# A minibinder on the helical surface of a Streptomyces methyltransferase family protein

The surface covered by the binder is largely helical, a stretch of alanines and aromatic side chains bordered by arginines. It belongs to an isoprenylcysteine carboxylmethyltransferase family protein from Streptomyces, and the 66-residue minibinder lays two helices against it.

Target sequence: MNRTARRRRPLTRVTAAATATHAFFELAAGVGMPLASLLGPFTAASAWAVGTATAWRAGGTWPSRDDPAFAVLNGVSLAAVIAHLTGWPRRRTRLGLPWLTDCEGLGPRLMPYYNPILYVSGTAAVAALLLENESAPRRLPLLAPALVPLLVAAQRAEHRRLKAIAAARPGWWNRRLVEAGHFARHHG

Starting binder: SDDEELAKLIKKFFKALLDYFDSVDDLDEHVEDGDHKKTKKAAKKVVKNFKKVLKAMEKIHDFLHQ

The two are predicted to dock like this:
């Protein structure tokens, strides 16, 4: 017991940072970002910036008794990664691992950058659940698979909303969705 | 090549995000110490670093949409 020392959770912090990276990568690419279909791009970006910075700070400072909160964060992050890797078009690597060929309108050109972000997040989340979040490790492995179908549905629903918004109110933050939708209809 | 330029821009974006999170750590340290002047300076640096993240995002966006 150490009243002045904080539990350090470097893998949980990597999970938070990689999750932020994926969200901002999508915004930079012009495909919106998670929550932008409901909040708009500015509010969604602010929520991601503040929320992941809060998770980053708390993961490095909060005491061990708060490990269950970080287990939830890591479990949800892992489930979200699995939902991406199972709910969108993919191929298999030589090791049999899924590798997205397209996701959320990003297109194949961005997949060499998007896939590593997802794998860093997922790998860090698994390692964190094993090494940093000891208080309920048994239930959290079961929770992650249970959330995957819900998260796949949520990702697809948000993508449909983002495309509808892009068609109706195109802007810098959703421009790639307009181009992808227009291109697919004219050439498909 | 276009692929080398995109990779370079994405690398700068990753670095900007890491610097942002590092500056959040610095802010938290000064808040814990109760040093009002250093806390204000650190908060300005967090804002400055997030502006760098936004700039790196803008460069990627412009490259992709010319």
């Amino acid at each position: 017991m150490n009243r002045t020392a904080r539990r350090r959770r470097p893998l949980t912090r990597v999970t938070a940072a990689a999750t932020a990276t994926h969200a901002f990568f999508e915004l930079a690419a012009g495909v919106g970002m998670p929550l932008a279909s409901l909040l708009g791009p500015f509010t969604a970006a602010s929520a991601w910036a503040v929320g992941t910075a809060t998770a980053w700070r708390a993961g490095g400072t909060w005491p061990s008794r708060d490990d269950p909160a970080f287990a939830v964060l890591n479990g949800v992050s892992l489930a979200a990664v699995i939902a991406h890797l199972t709910g969108w078009p993919r191929r298999r690597t030589r090791l049999g691992l899924p590798w997205l060929t397209d996701c959320e309108g990003l297109g194949p050109r961005l997949m060499p950058y998007y896939n590593p972000i997802l794998y860093v997040s997922g790998t860090a989340a698994v390692a964190a659940l094993l090494l940093e979040n000891e208080s309920a490790p048994r239930r959290l492995p079961l929770l992650a698979p249970a959330l995957v179908p819900l998260l796949v549905a949520a990702q697809r629903a948000e993508h449909r909303r983002l495309k509808a918004i892009a068609a109706a109110r195109p802007g810098w933050w959703n421009r790639r969705l307009v181009e992808a939708g227009h291109f697919a209809r004219h050439h498909g | 090549s276009d692929d080398e330029e995109l990779a370079k821009l994405i690398k700068k974006f990753f670095k900007a995000l890491l610097d942002y999170f590092d500056s959040v750590d610095d802010l938290d340290e000064h808040v814990e110490d109760g040093d009002h002047k250093k806390t204000k300076k650190a908060a300005k640096k967090v804002v400055k670093n997030f502006k760098k993240v936004l700039k790196a995002m803008e460069k990627i966006h412009d490259f992709l949409h010319q």

All structures and changes in binding described here are computational predictions, not experimental observations. Each variant is compared with the template, the best design up to that point. Substitutions always refer to the binder.

## The nonpolar face and its surroundings

The substitution p.Leu64Phe replaces a leucine near the end of helix 2 that rests against target Ala29 and Leu110. The variant is predicted to weaken binding greatly, and the template stays. The model cannot place this binder with confidence, so its contacts are unknown, but a rigid ring may be too bulky for the site.

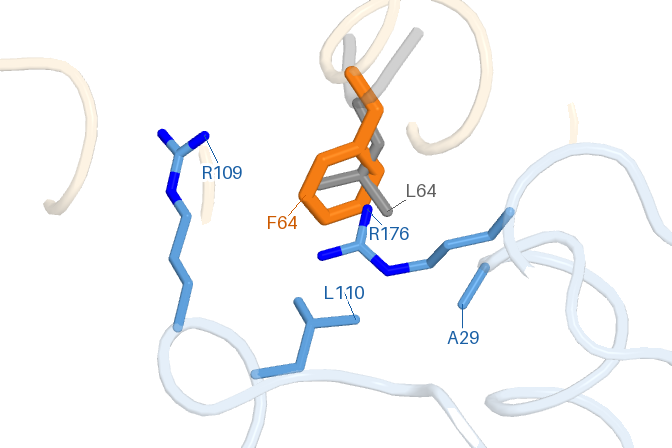
The p.Leu64Phe variant laid onto the template's pose near target Ala29, Arg109, Leu110 and Arg176, with the old side chain gray, the new one orange and target residues blue. Only one of the repeated predictions is pictured each time, with dashes for its possible hydrogen bonds; the text goes by what most predictions agree on, which may be fewer bonds.

In helix 1, p.Phe21Met removes a ring that lies among target Ala17, Ala20, Thr52, Ala53 and Trp56. By the model, this variant is less likely to bind. No reliable pose emerges here either. A flexible methionine probably fills the space over these small residues less well than a flat ring.

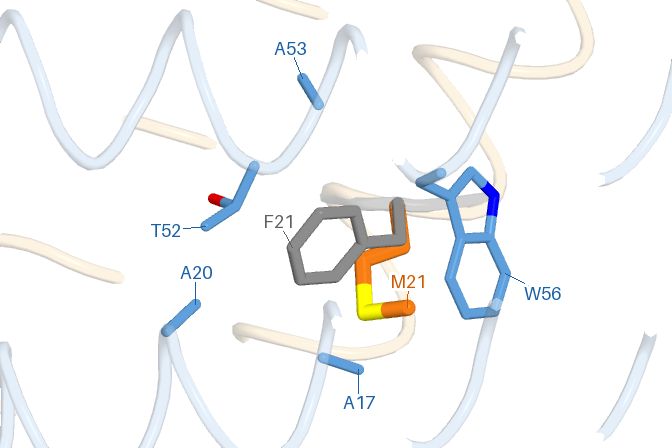
The p.Phe21Met variant laid onto the template's pose, with target Ala17, Ala20, Thr52, Ala53 and Trp56.

Binder Phe50, which touches target Phe24 and Ala49, changes in p.Phe50Ile. Weaker binding is predicted, and the binder's placement is uncertain. Isoleucine is also hydrophobic, so the missing property may be the ring's reach or its aromatic contact with target Phe24.

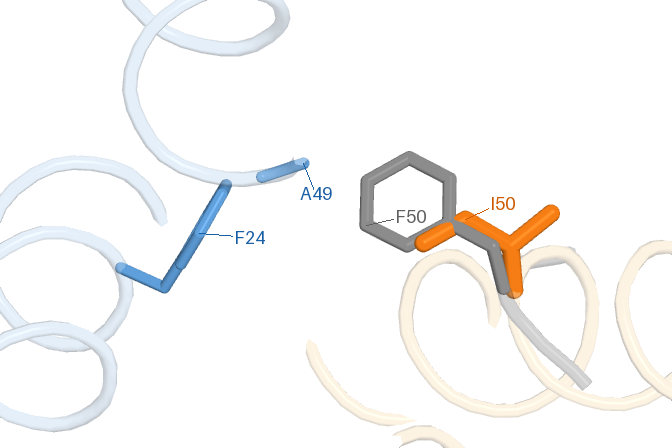
The p.Phe50Ile substitution beside target Phe24 and Ala49.

With p.Met57Val, a shorter side chain replaces a methionine that meets target Phe24, Leu27 and Ala28. The change is predicted to strengthen binding, and this variant becomes the template. Valine keeps the same partners, perhaps filling the site with less flexibility to lose on binding. Helix 1 also adjusts: binder Leu17 gains contact with target Ala17 and Ala20, while binder Phe13 loses target Phe25.

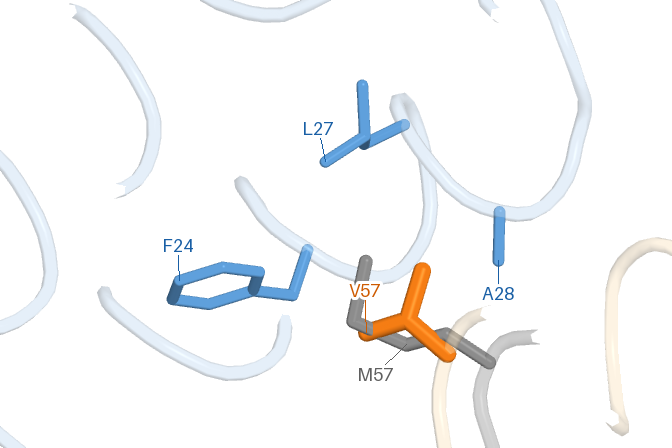
The p.Met57Val substitution with target Phe24, Leu27 and Ala28.

The substitution p.Asp62Asn neutralizes a helix 2 residue that has no lasting contact with the target. The model finds this variant more likely to bind, so it is carried forward. Asn62 makes no lasting contact either, although a salt bridge appears far away, between binder Asp3 and target Arg109. The local contacts do not explain the gain.

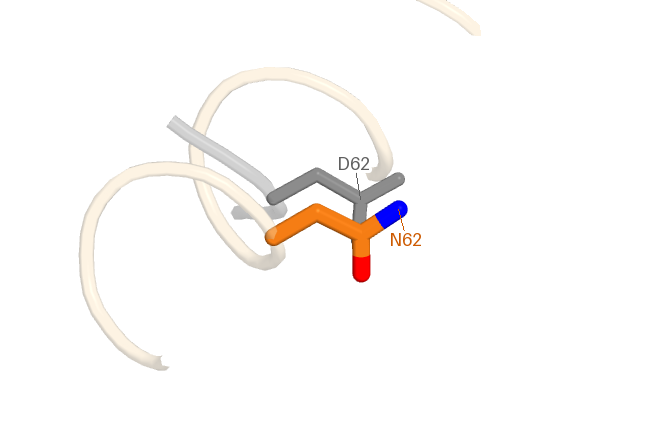
The p.Asp62Asn substitution, with no target residue near enough to be drawn.

## Along helix 1

In the template, binder Leu17 lies against target Thr21, and p.Leu17Tyr puts a phenol ring in its place. The variant is much less likely to bind, by the model, and is set aside. Tyrosine contacts target Ala20 and Phe24 instead, and binder Phe21 loses target Ala53. The larger side chain seems to disturb the fit of its neighbors.

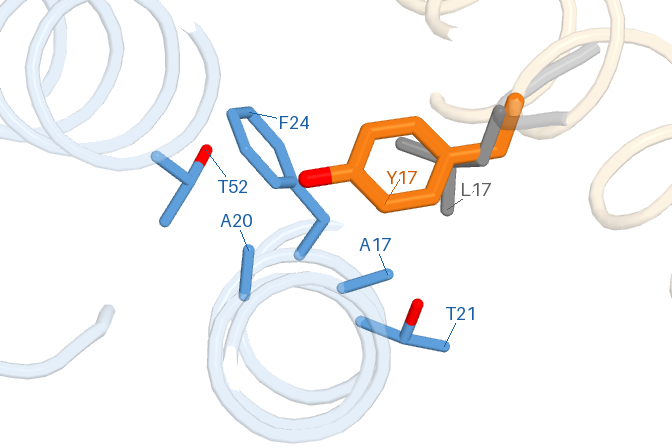
The p.Leu17Tyr substitution among target Ala17, Ala20, Thr21, Phe24 and Thr52.

The substitution p.Tyr20Trp alters a residue that covers target Ala49 and Ala53 and hydrogen-bonds to the backbone of Ala49. A sharp weakening of binding is predicted. Tryptophan still covers both alanines but loses the hydrogen bond, and binder Val24 parts from target Ala53. Both the tyrosine's hydroxyl and its narrower ring may suit this spot.

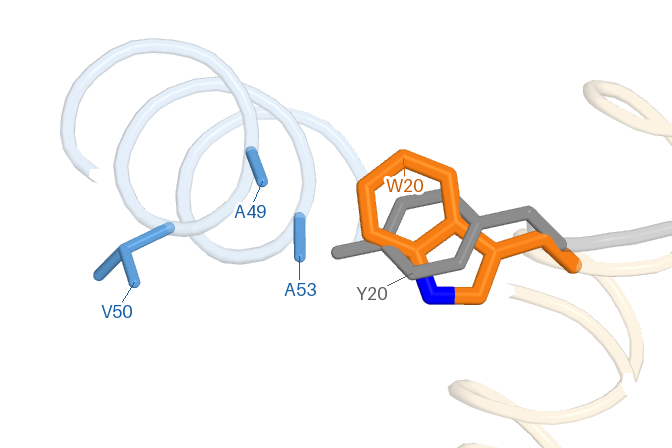
The p.Tyr20Trp substitution with target Ala49, Val50 and Ala53.

A polar amide is introduced by p.Phe14Gln, where the ring contacts target Thr21 and Ile117. Predicted binding is essentially unchanged, and the template is retained. Glutamine only grazes target Thr21, which suggests that this ring contributes little despite its place in the interface.

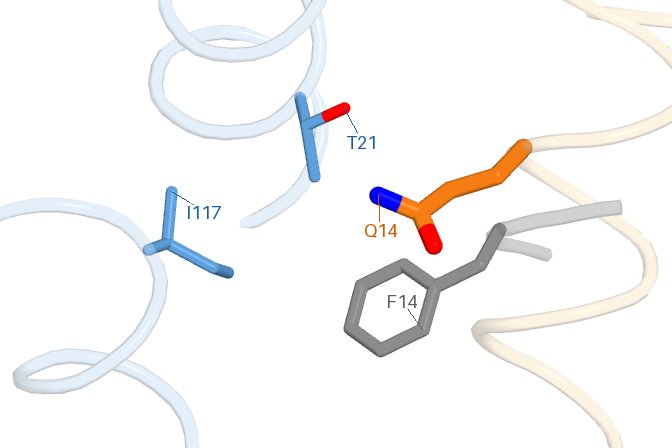
The p.Phe14Gln substitution near target Thr21 and Ile117.

Binder Asp28 forms a salt bridge with target Arg57, and p.Asp28Asn removes its charge while keeping its shape. The model makes this variant far less likely to bind. Asparagine still touches the arginine, but the salt bridge passes to binder Glu32. Hydrogen bonds from binder Tyr20, Asp25 and His65 to the target also disappear, so the charge at position 28 probably helps hold the whole binder in register.

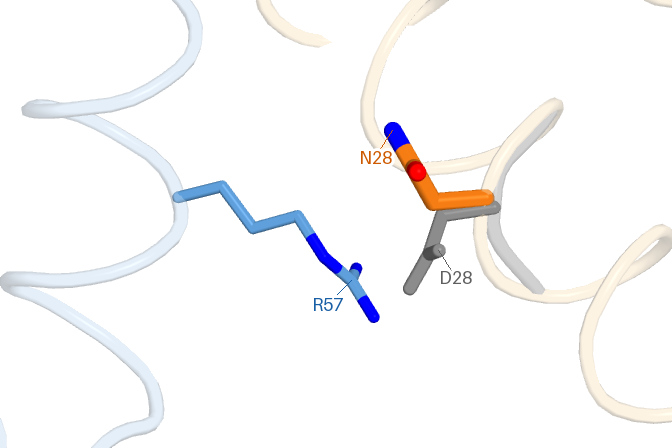
The p.Asp28Asn substitution beside target Arg57, with the old binder laid onto the new pose.

## Helix 2 around target Ala28

The substitution p.Val57Ala trims the valine that sits against target Phe24, Leu27 and Ala28. It is predicted to weaken binding severely, and valine stays. Alanine reaches only target Ala28, although binder Leu54 now touches target Phe24. Taken with the methionine result, this suggests an optimum size, large enough to reach across the patch yet compact.

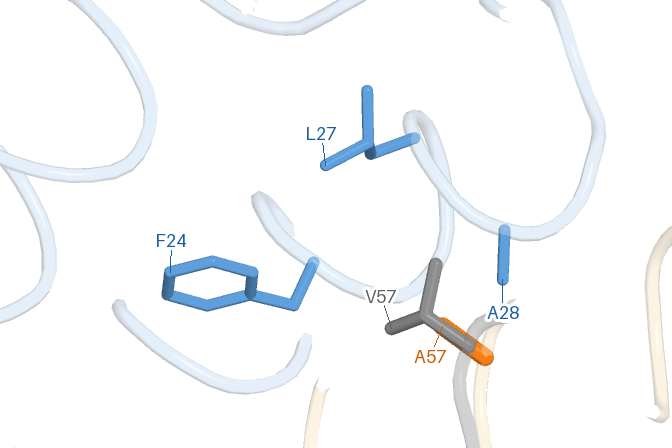
The p.Val57Ala substitution with target Phe24, Leu27 and Ala28.

One turn along, p.His61Asn replaces a histidine that leans on target Trp172 and hydrogen-bonds to its backbone. This variant is much more likely to bind, by the model, and becomes the template. Asn61 keeps the bond to that backbone and adds hydrogen bonds to target Arg175 and the backbone of target Ala28. Binder Asn62 now bonds to target Arg175 as well, while binder His65 loses its backbone bond to it. A small amide that both donates and accepts hydrogen bonds plausibly fits these polar groups better than a ring.

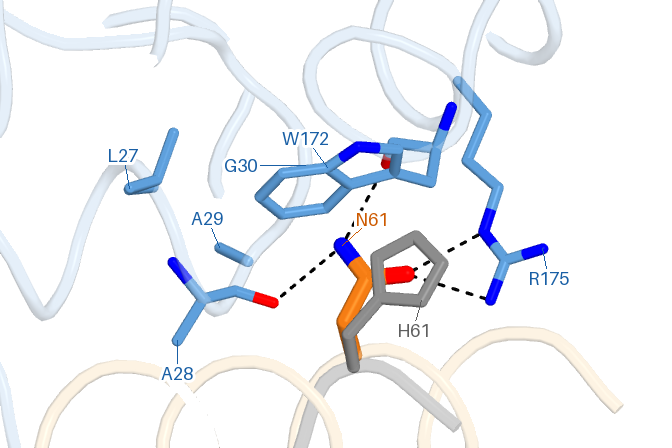
The p.His61Asn substitution among target Leu27, Ala28, Ala29, Gly30, Trp172 and Arg175.

## The outer stretches of helix 1

Near the binder's amino terminus, p.Asp3Glu lengthens the acid that pairs with target Arg109. The model sees no real difference in binding, and aspartate is kept. Glutamate forms the same salt bridge, and binder Asp28 gains one with target Arg6. The flexible arginine can apparently accommodate either length.

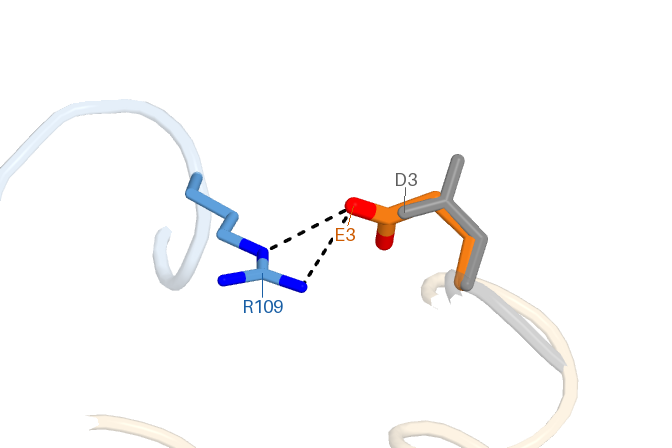
The p.Asp3Glu substitution beside target Arg109.

Binder Leu6 also rests on target Arg109, and p.Leu6Met exchanges it for an unbranched chain. The prediction is for weaker binding, so leucine remains. Methionine contacts target Tyr113 instead, and the salt bridge from binder Asp3 is lost. Leucine may steady the arginine where that acid can reach it.

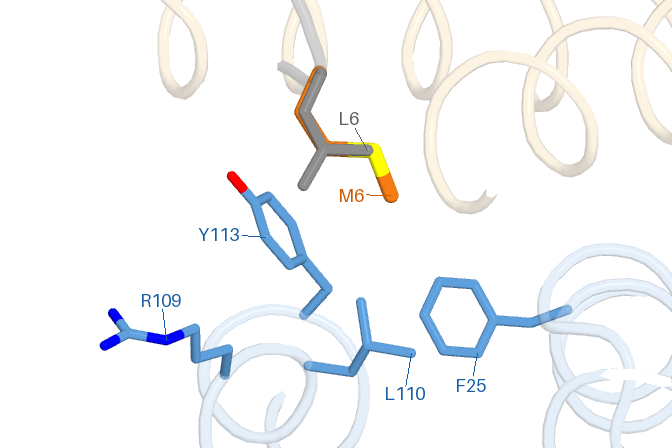
The p.Leu6Met substitution with target Phe25, Arg109, Leu110 and Tyr113.

The substitution p.Ile10Thr puts a smaller, more polar residue where isoleucine meets target Phe25 and Tyr113. The variant is about as likely to bind as the template, by the model, and is not adopted. Threonine keeps only target Tyr113, and binder Leu6 shifts from target Arg109 to that tyrosine. This rearrangement may offset the lost contact.

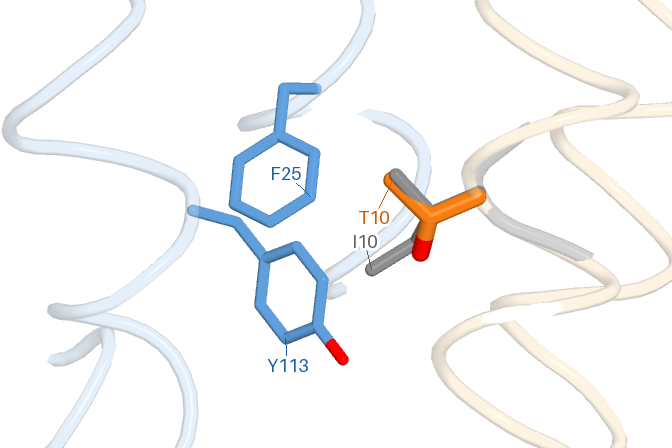
The p.Ile10Thr substitution near target Phe25 and Tyr113.

At the other end of the helix, p.Glu29Thr removes an acid that only brushes target Met1 and Arg6. Predicted binding holds steady, and the template stands. Threonine has just a glancing contact with target Arg6, consistent with a position at the fringe of the interface.

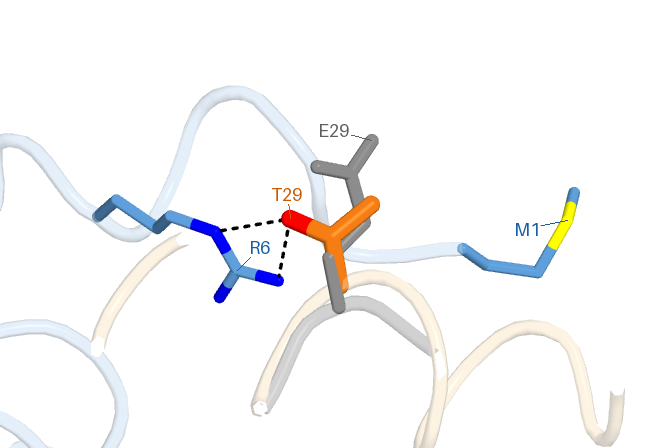
The p.Glu29Thr substitution with target Met1 and Arg6.

The same lightly engaged glutamate keeps its length but loses its charge in p.Glu29Gln. This is predicted to leave binding much as it is, so glutamate stays. Glutamine merely skims target Arg3. Unlike its neighbor Asp28, binder Glu29 has no firm salt bridge to lose, which probably explains the tolerance.

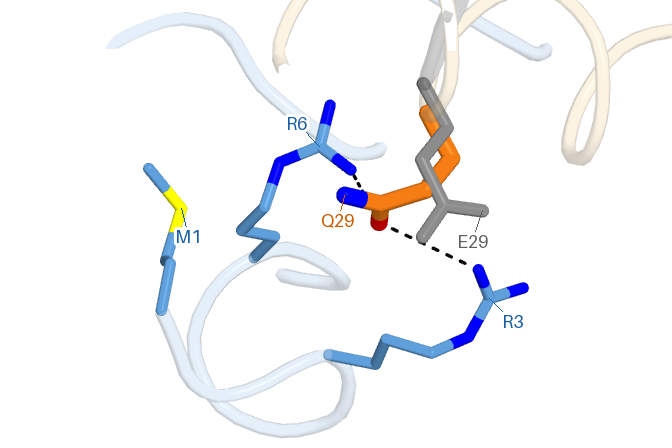
The p.Glu29Gln substitution with target Met1, Arg3 and Arg6.

## What the target asks of a binder

The best design carries p.Met57Val/p.His61Asn/p.Asp62Asn. Its interface is modelled with confidence, and it is predicted to be far more likely to bind than the starting design.

Final binder: SDDEELAKLIKKFFKALLDYFDSVDDLDEHVEDGDHKKTKKAAKKVVKNFKKVLKAVEKINNFLHQ

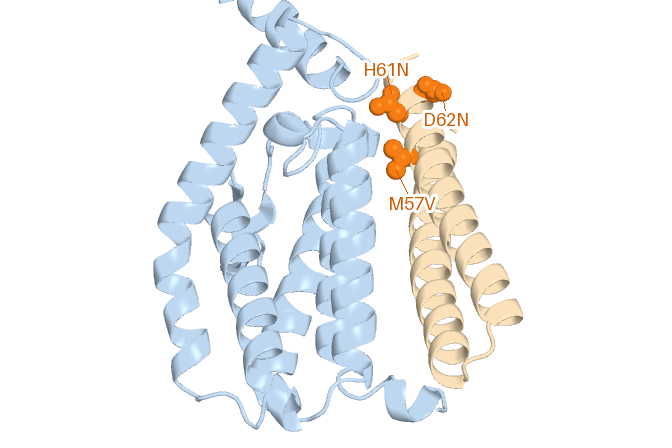
The whole final complex, with the target pale blue, the binder pale orange and the side chains that differ from the start shown as orange spheres.

On the nonpolar face, the predictions favor side chains matched closely in shape. In the binder, these are phenylalanine at 21 and 50, leucine at 6, 17 and 64, and a compact valine at 57 against target Phe24, Leu27 and Ala28. Tyrosine at binder position 20 both covers alanines and bonds to the target's backbone.

At the borders, they favor a negative charge at binder position 28, facing target Arg57, and asparagine at 61, linking target Ala28, Trp172 and Arg175. Asparagine is also preferred to aspartate at binder position 62. Binder position 3 accepts either acid, and positions 10, 14 and 29 tolerate the neutral polar replacements tried.

The changes to avoid, by the model, are bulkier rings at binder positions 17, 20 and 64, loss of the rings at 21 and 50, methionine at 6, alanine at 57 and loss of the charge at 28.